Client: My target is a glutaredoxin from Actinomycetes, with this sequence: MGEIVVYSADWCGDCRRAKAWFRENGVPFTEVDVEHDEVARERAVGIAGGRKNIPVVVLADGTVLVEPTNTQLASAIAVEG

The starting design is a 71-residue minibinder: HKNYKEIIRRRKKKRERIDFILDNIASDIEKLIAILSSGDLDSPETIEYFIYLLKKISDSFEALRKVLLSQ

Computed backbone of the complex, before any changes:
Amino acid sequence: MGEIVVYSADWCGDCRRAKAWFRENGVPFTEVDVEHDEVARERAVGIAGGRKNIPVVVLADGTVLVEPTNTQLASAIAVEG
Amino acid sequence: HKNYKEIIRRRKKKRERIDFILDNIASDIEKLIAILSSGDLDSPETIEYFIYLLKKISDSFEALRKVLLSQ
């Protein structure tokens, strides 16, 4: 399995919530800062189909979740296998 | 003069950061409006989410202020 990537910014409450969920559930992920890295910010928007919403979560299988709730994260991780 | 292209690039980068934060704030405000329009402020869970969104917007405004004051 590849690694989960979370496009996030420190000011983003939904980003902090999603990262906390991953940590609490022992799910490793890589954080990519979209505040200070304009290339990463543009990539996150492209991955999200033009949406400027964060977090953008890319699962190991390439599945993209935009602003997922904790329930959506749990469901997606249970299916990813 | 050798900094001209750099100055233009920095201004564009700053505008893009501002726009990104503003779009996230607008999205959260739309969520608040949806809650109010539905009339669903009867449940503790909905009230907690409404308060959460307000706190999230406040954090985003602080980030916006930092970008506006930066060079």

What does the site look like?

Consultant: The target offers a hydrophobic patch around W11, V34 and I54, bordered by acidic D14, E35, E38, E42 and E67 and basic R16, R41 and K52. Two binder helices lie against it. All structures and binding effects here are computed, and none is measured.

Client: Is the binder edit R17K an improvement over the starting design?

Consultant: No, it's a predicted step backward. On helix 1, binder R17 rests against target E35, forming a salt bridge and a hydrogen bond to its backbone. The lysine variant has no reliable pose. Since the charge is preserved, arginine's reach and forked hydrogen-bonding group probably matter.

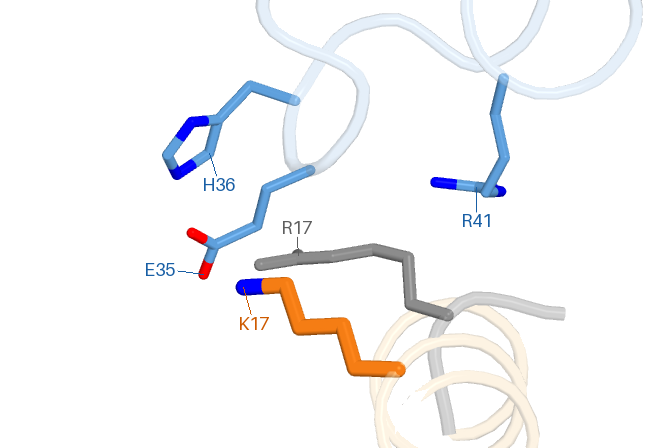
R17K is shown with the old side chain in gray, the new in orange, and target E35, H36 and R41 in blue. Each close-up shows one of several predicted models, with close polar atoms joined by dashes; the description keeps to bonds found in a majority of the models.

Client: Is K31N with K56T expected to enhance or reduce affinity?

Consultant: It's expected to reduce it. Binder K31 on helix 1 pairs with target E67, and binder K56 on helix 2 with target D14. Shorter, neutral residues cannot form those salt bridges, but the variant's placement is uncertain and neither edit can be blamed alone.

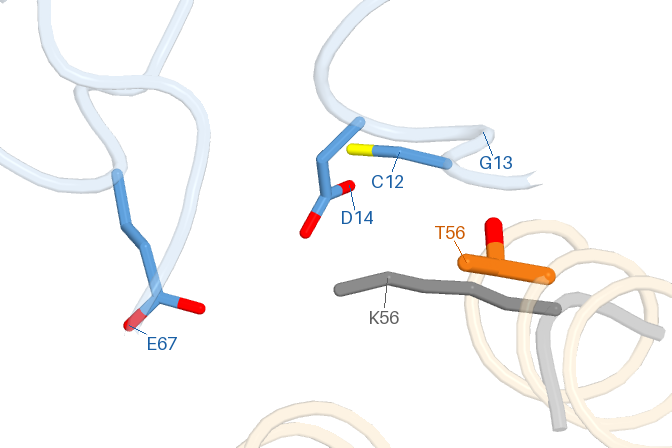
K56T is shown beside target C12, G13, D14 and E67.

Client: How would R17N with F20E change engagement with the target?

Consultant: It weakens predicted engagement. Binder F20, on helix 1, nestles among target W11, V34, R41, K52 and I54. No dependable pose emerges, but glutamate would bring charge into a largely hydrophobic pocket, while asparagine gives up the salt bridge to target E35. Either could hurt.

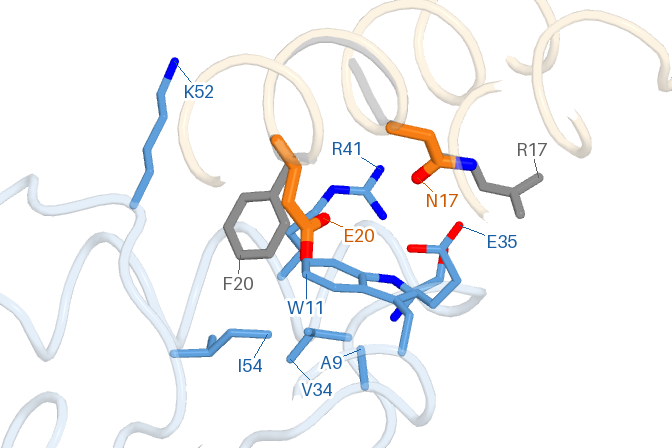
F20E and R17N are laid onto the earlier pose, near target W11, V34, E35, R41, K52 and I54.

Client: After N24Q, does binding go down?

Consultant: No, predicted binding goes up instead. On helix 1, binder N24 touches target W11 and hydrogen-bonds to the backbones of K52 and I54. Glutamine keeps the W11 and I54 contacts and trades the K52 bond for one to target E67, plausibly through its extra reach. Although binder R17 stops packing against target E35, this variant becomes the working design.

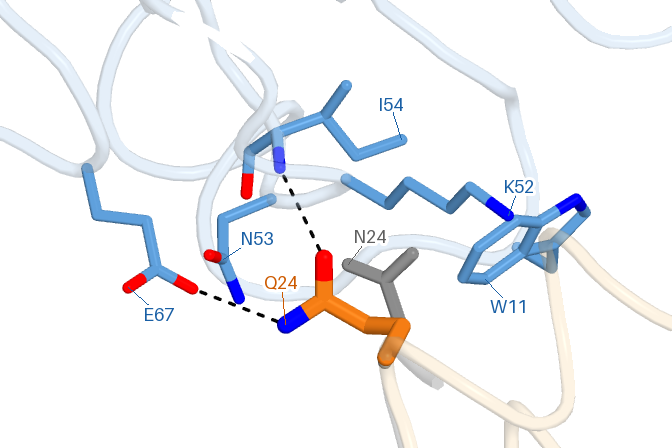
N24Q is shown among target W11, K52, N53, I54 and E67.

Client: Does adding K13E and E16K leave binding unchanged?

Consultant: No, modelled binding goes up. Binder E16 on helix 1 sits near the like charges of target E38 and E42, and lysine bridges to both. One turn away, binder E13 still leans on E38, despite their shared charge, and gains a salt bridge to target R41. Better charge matching seems to outweigh that repulsion and a new one between binder K55 and target R16. Both edits join the working design.

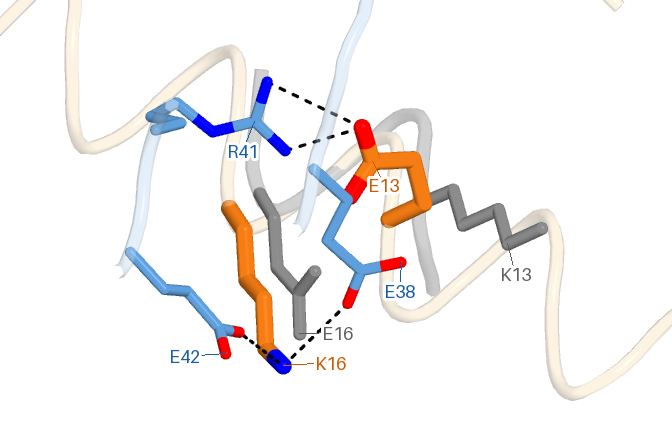
K13E and E16K are shown facing target E38, R41 and E42.

Client: Is D28K an improvement over the working design?

Consultant: No, it's predicted to be a large step backward. Binder D28 on helix 1 lies near target D14 and E67, so lysine looks like a natural partner for them. Yet the variant cannot be placed with confidence, and the contacts don't explain why.

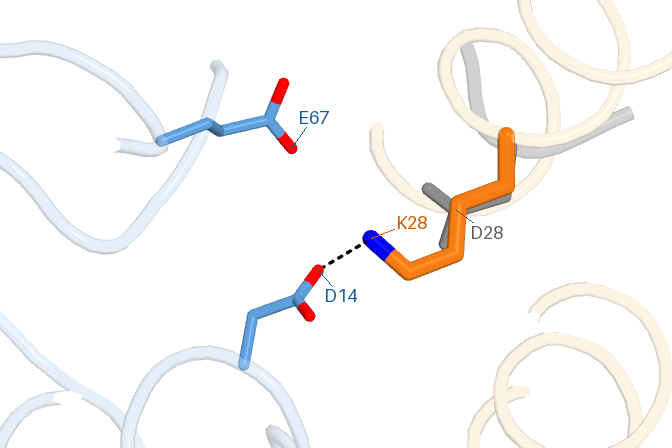
D28K is shown near target D14 and E67.

Client: Is F20Q expected to enhance or reduce affinity?

Consultant: It's expected to reduce it sharply. In the working design, the ring of F20 contacts target W11, V34, R41, V45, K52 and I54. Glutamine yields no trustworthy pose, probably because a flexible polar amide cannot replace that broad nonpolar surface.

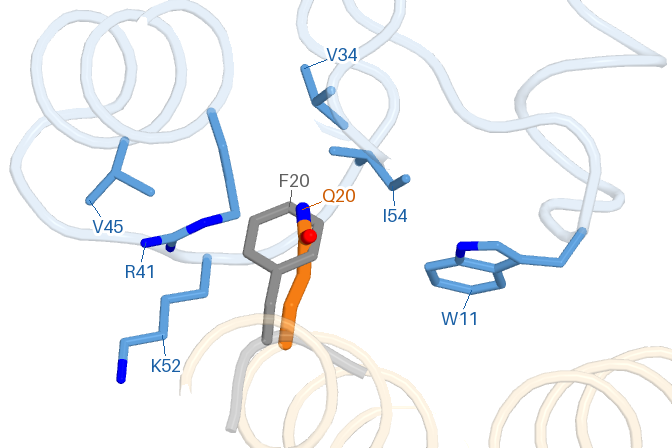
F20Q is shown among target W11, V34, R41, V45, K52 and I54.

Client: How would E13Q change engagement?

Consultant: It weakens computed engagement. Glutamine stays against target E38 and replaces the repulsion there with a hydrogen bond, but loses the salt bridge to target R41. That suggests the bridge is worth more than relief from the neighboring negative charge.

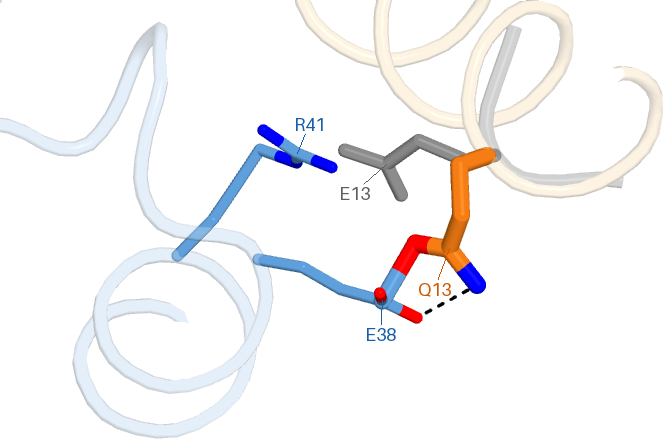
E13Q is shown beside target E38 and R41.

Client: With D28S and Y52F together, does binding go down?

Consultant: Yes, predicted binding falls a long way. On helix 2, binder Y52 hydrogen-bonds to the backbone of target G13 and D14 and to the D14 side chain. Phenylalanine lacks the hydroxyl and merely rests on D14, while binder S28 makes no lasting contact. Binder D59 also swaps its salt bridge with target R16 for a bond to the G13 backbone, and binder S60 leaves target W11. The missing hydroxyl is a plausible cause, but its effect isn't separated from that of D28S.

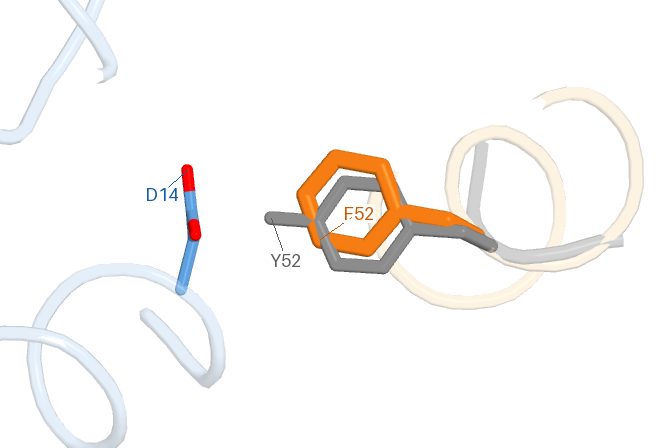
Y52F is shown beside target D14, with the old binder laid onto the new pose.

Client: Does F20D with K56N leave binding unchanged?

Consultant: No, modelled binding drops steeply, and the pose is unresolved. Aspartate would put a short, charged group in the pocket that binder F20 fills. Asparagine cannot keep the salt bridges that binder K56 now makes to target D14 and E67. Both may contribute.

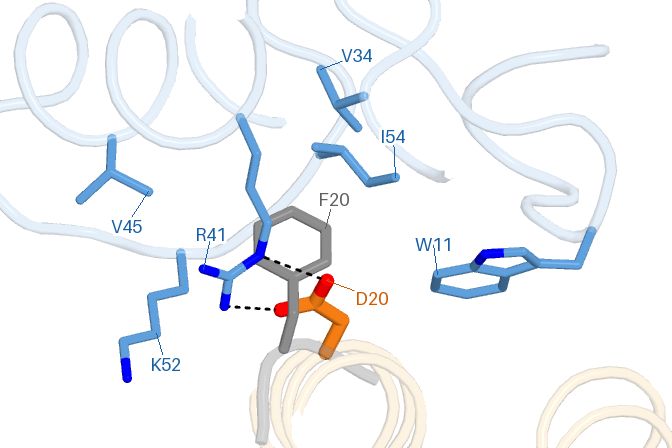
F20D is shown among target W11, V34, R41, V45, K52 and I54.

Client: Is K16W an improvement over the working design?

Consultant: No, the prediction is a major step backward. Binder K16 bridges target E38 and E42, whereas the tryptophan variant finds no convincing placement. A bulky neutral ring seems a poor match for this acidic stretch of target helix.

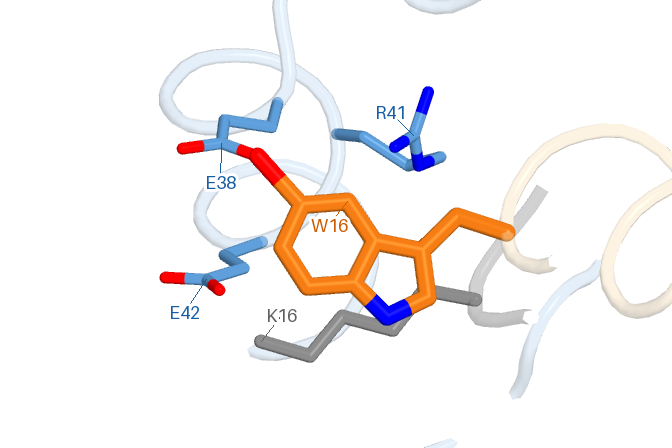
K16W is shown facing target E38, R41 and E42.

Client: Is D23A expected to enhance or reduce affinity?

Consultant: It's expected to enhance it. Binder D23 on helix 1 lies against target K52 and forms a salt bridge with it. Alanine keeps only the packing, and binder Y52 gains packing against target D14. The contacts don't clearly explain the gain, though the bridge may be dispensable because binder D19 also pairs with K52. The working design takes on D23A.

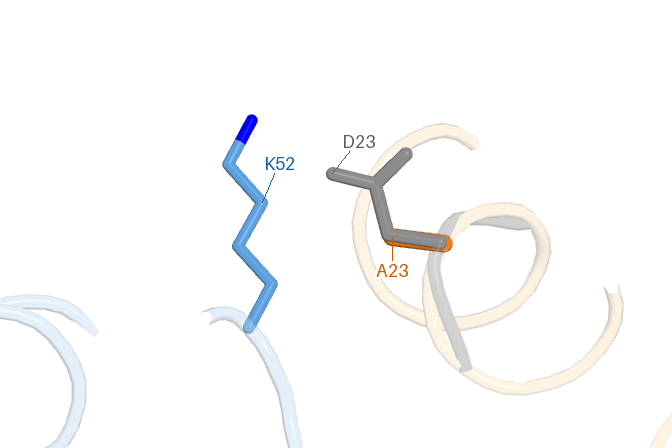
D23A is shown beside target K52.

Client: How would I21E change engagement?

Consultant: It greatly weakens predicted engagement. Binder I21 on helix 1 sits against target W11. The variant's pose is uncertain, but burying a carboxylate against that ring would probably cost both hydrophobic contact and favorable interactions with water.

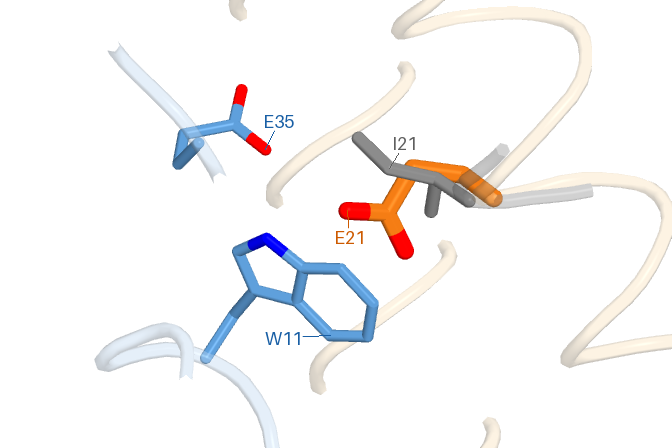
I21E is laid onto the earlier pose, near target W11 and E35.

Client: After K16Q and V67W, does binding go down?

Consultant: Yes, computed binding goes down substantially. Binder Q16 only grazes target E38 and R41, and the salt bridges to E38 and E42 are gone. On helix 2, binder V67 just brushes target E35, and tryptophan finds no stable contact. Binder S60 also loses target W11, while binder K55 moves clear of target R16. Losing the lysine's charge would fit the K16W result, though V67W may share the blame.

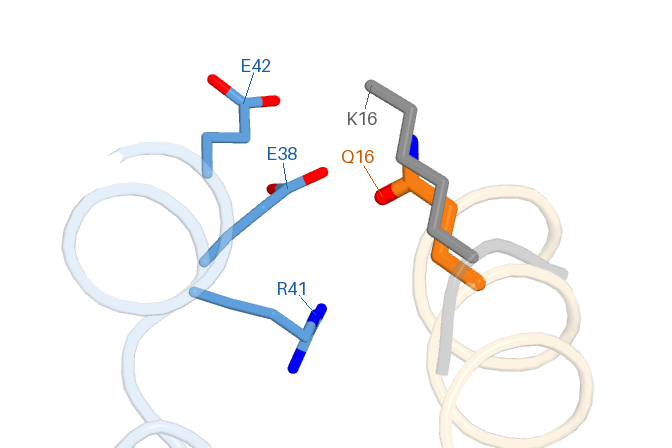
K16Q is shown facing target E38, R41 and E42.

Client: Does F20L leave binding unchanged?

Consultant: No, predicted binding goes far down. Leucine still touches target W11, R41, K52 and I54 but misses V34 and V45. Elsewhere, binder K16 loses target E38, binder S27 loses its hydrogen bond to target N53, and binder Y52 stops packing against target D14. New salt bridges from binder R9 to target E38 and binder K31 to target D14 don't compensate. Hydrophobicity alone appears insufficient here.

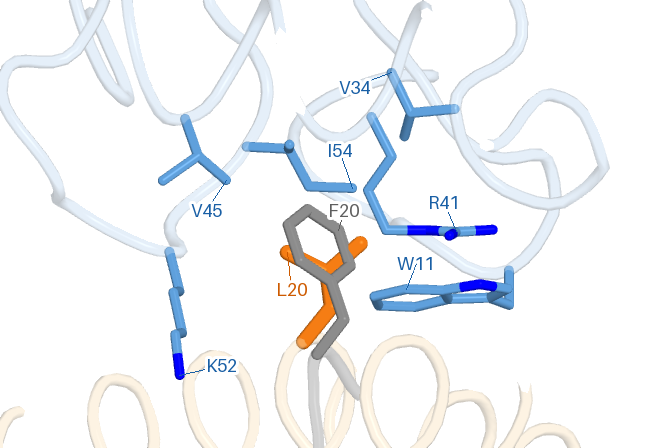
F20L is shown among target W11, V34, R41, V45, K52 and I54.

Client: Is R17P with K56L an improvement over the working design?

Consultant: No, it's a large predicted setback. Proline touches target R41 but gives up the arginine's bonds to target E35, and it may distort helix 1. Leucine lies against target G13 and D14 without the lysine's salt bridges. Binder E13 and D19 also lose their bridges to target R41 and K52, respectively, although binder Y52 gains a hydrogen bond to the target's own R17. The loss can't be assigned to either edit alone.

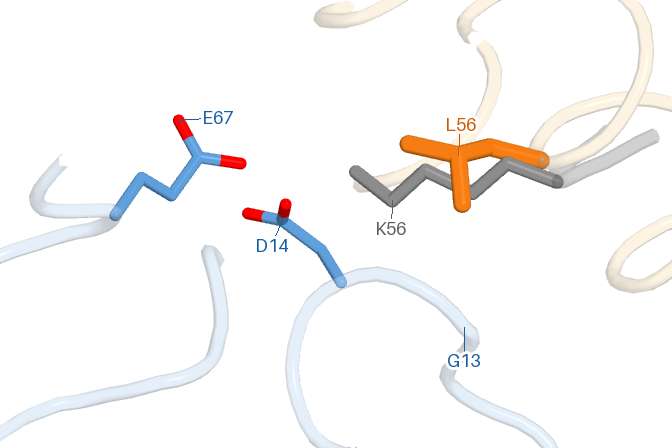
K56L is shown beside target G13, D14 and E67.

Client: Is F20I expected to enhance or reduce affinity?

Consultant: It's expected to reduce it greatly. Like leucine, isoleucine keeps much of the pocket but falls short of target V34 and V45. Binder K16 again loses target E38 as binder R9 picks it up, and binder S27 loses target N53. The repeated pattern suggests that phenylalanine's length and flat shape help seat the whole helix.

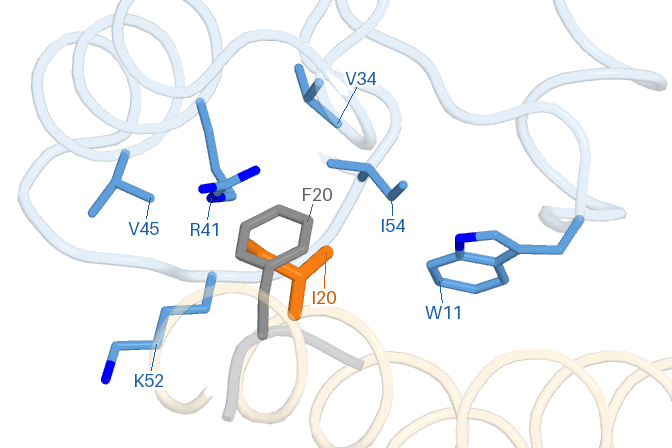
F20I is shown among target W11, V34, R41, V45, K52 and I54.

Client: Which design is best overall?

Consultant: It's the one carrying K13E, E16K, D23A and N24Q. Its predicted binding is far better than the starting design's, and its interface is modelled with confidence. Its sequence is: HKNYKEIIRRRKEKRKRIDFILAQIASDIEKLIAILSSGDLDSPETIEYFIYLLKKISDSFEALRKVLLSQ

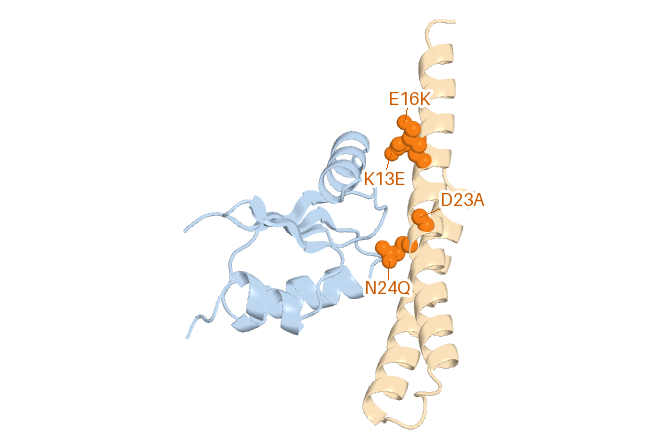
The final complex is shown with the target in pale blue, the binder in pale orange, and side chains that differ from the start as orange spheres.

Client: So what does this target want from a binder?

Consultant: The predictions favor a hydrophobic center on helix 1, with phenylalanine at binder position 20 reaching target V34 and V45, and a nonpolar residue such as isoleucine at 21 against target W11. Beside these, they favor glutamine at 24, bonding to target I54 and E67, and alanine over aspartate at 23.

Around that center, they favor matched charges: binder E13 for target R41, binder K16 for target E38 and E42, and arginine at binder position 17 for target E35. Keeping binder K31, Y52 and K56 facing the target's D14 and E67 region also looks useful, though that evidence comes only from paired edits.

They argue against polar or smaller aliphatic residues at binder position 20, an acid at 21, and losing the charge at 13 or 16. They also disfavor lysine at 17, although it preserves the charge, and at 28, although the target has acids nearby.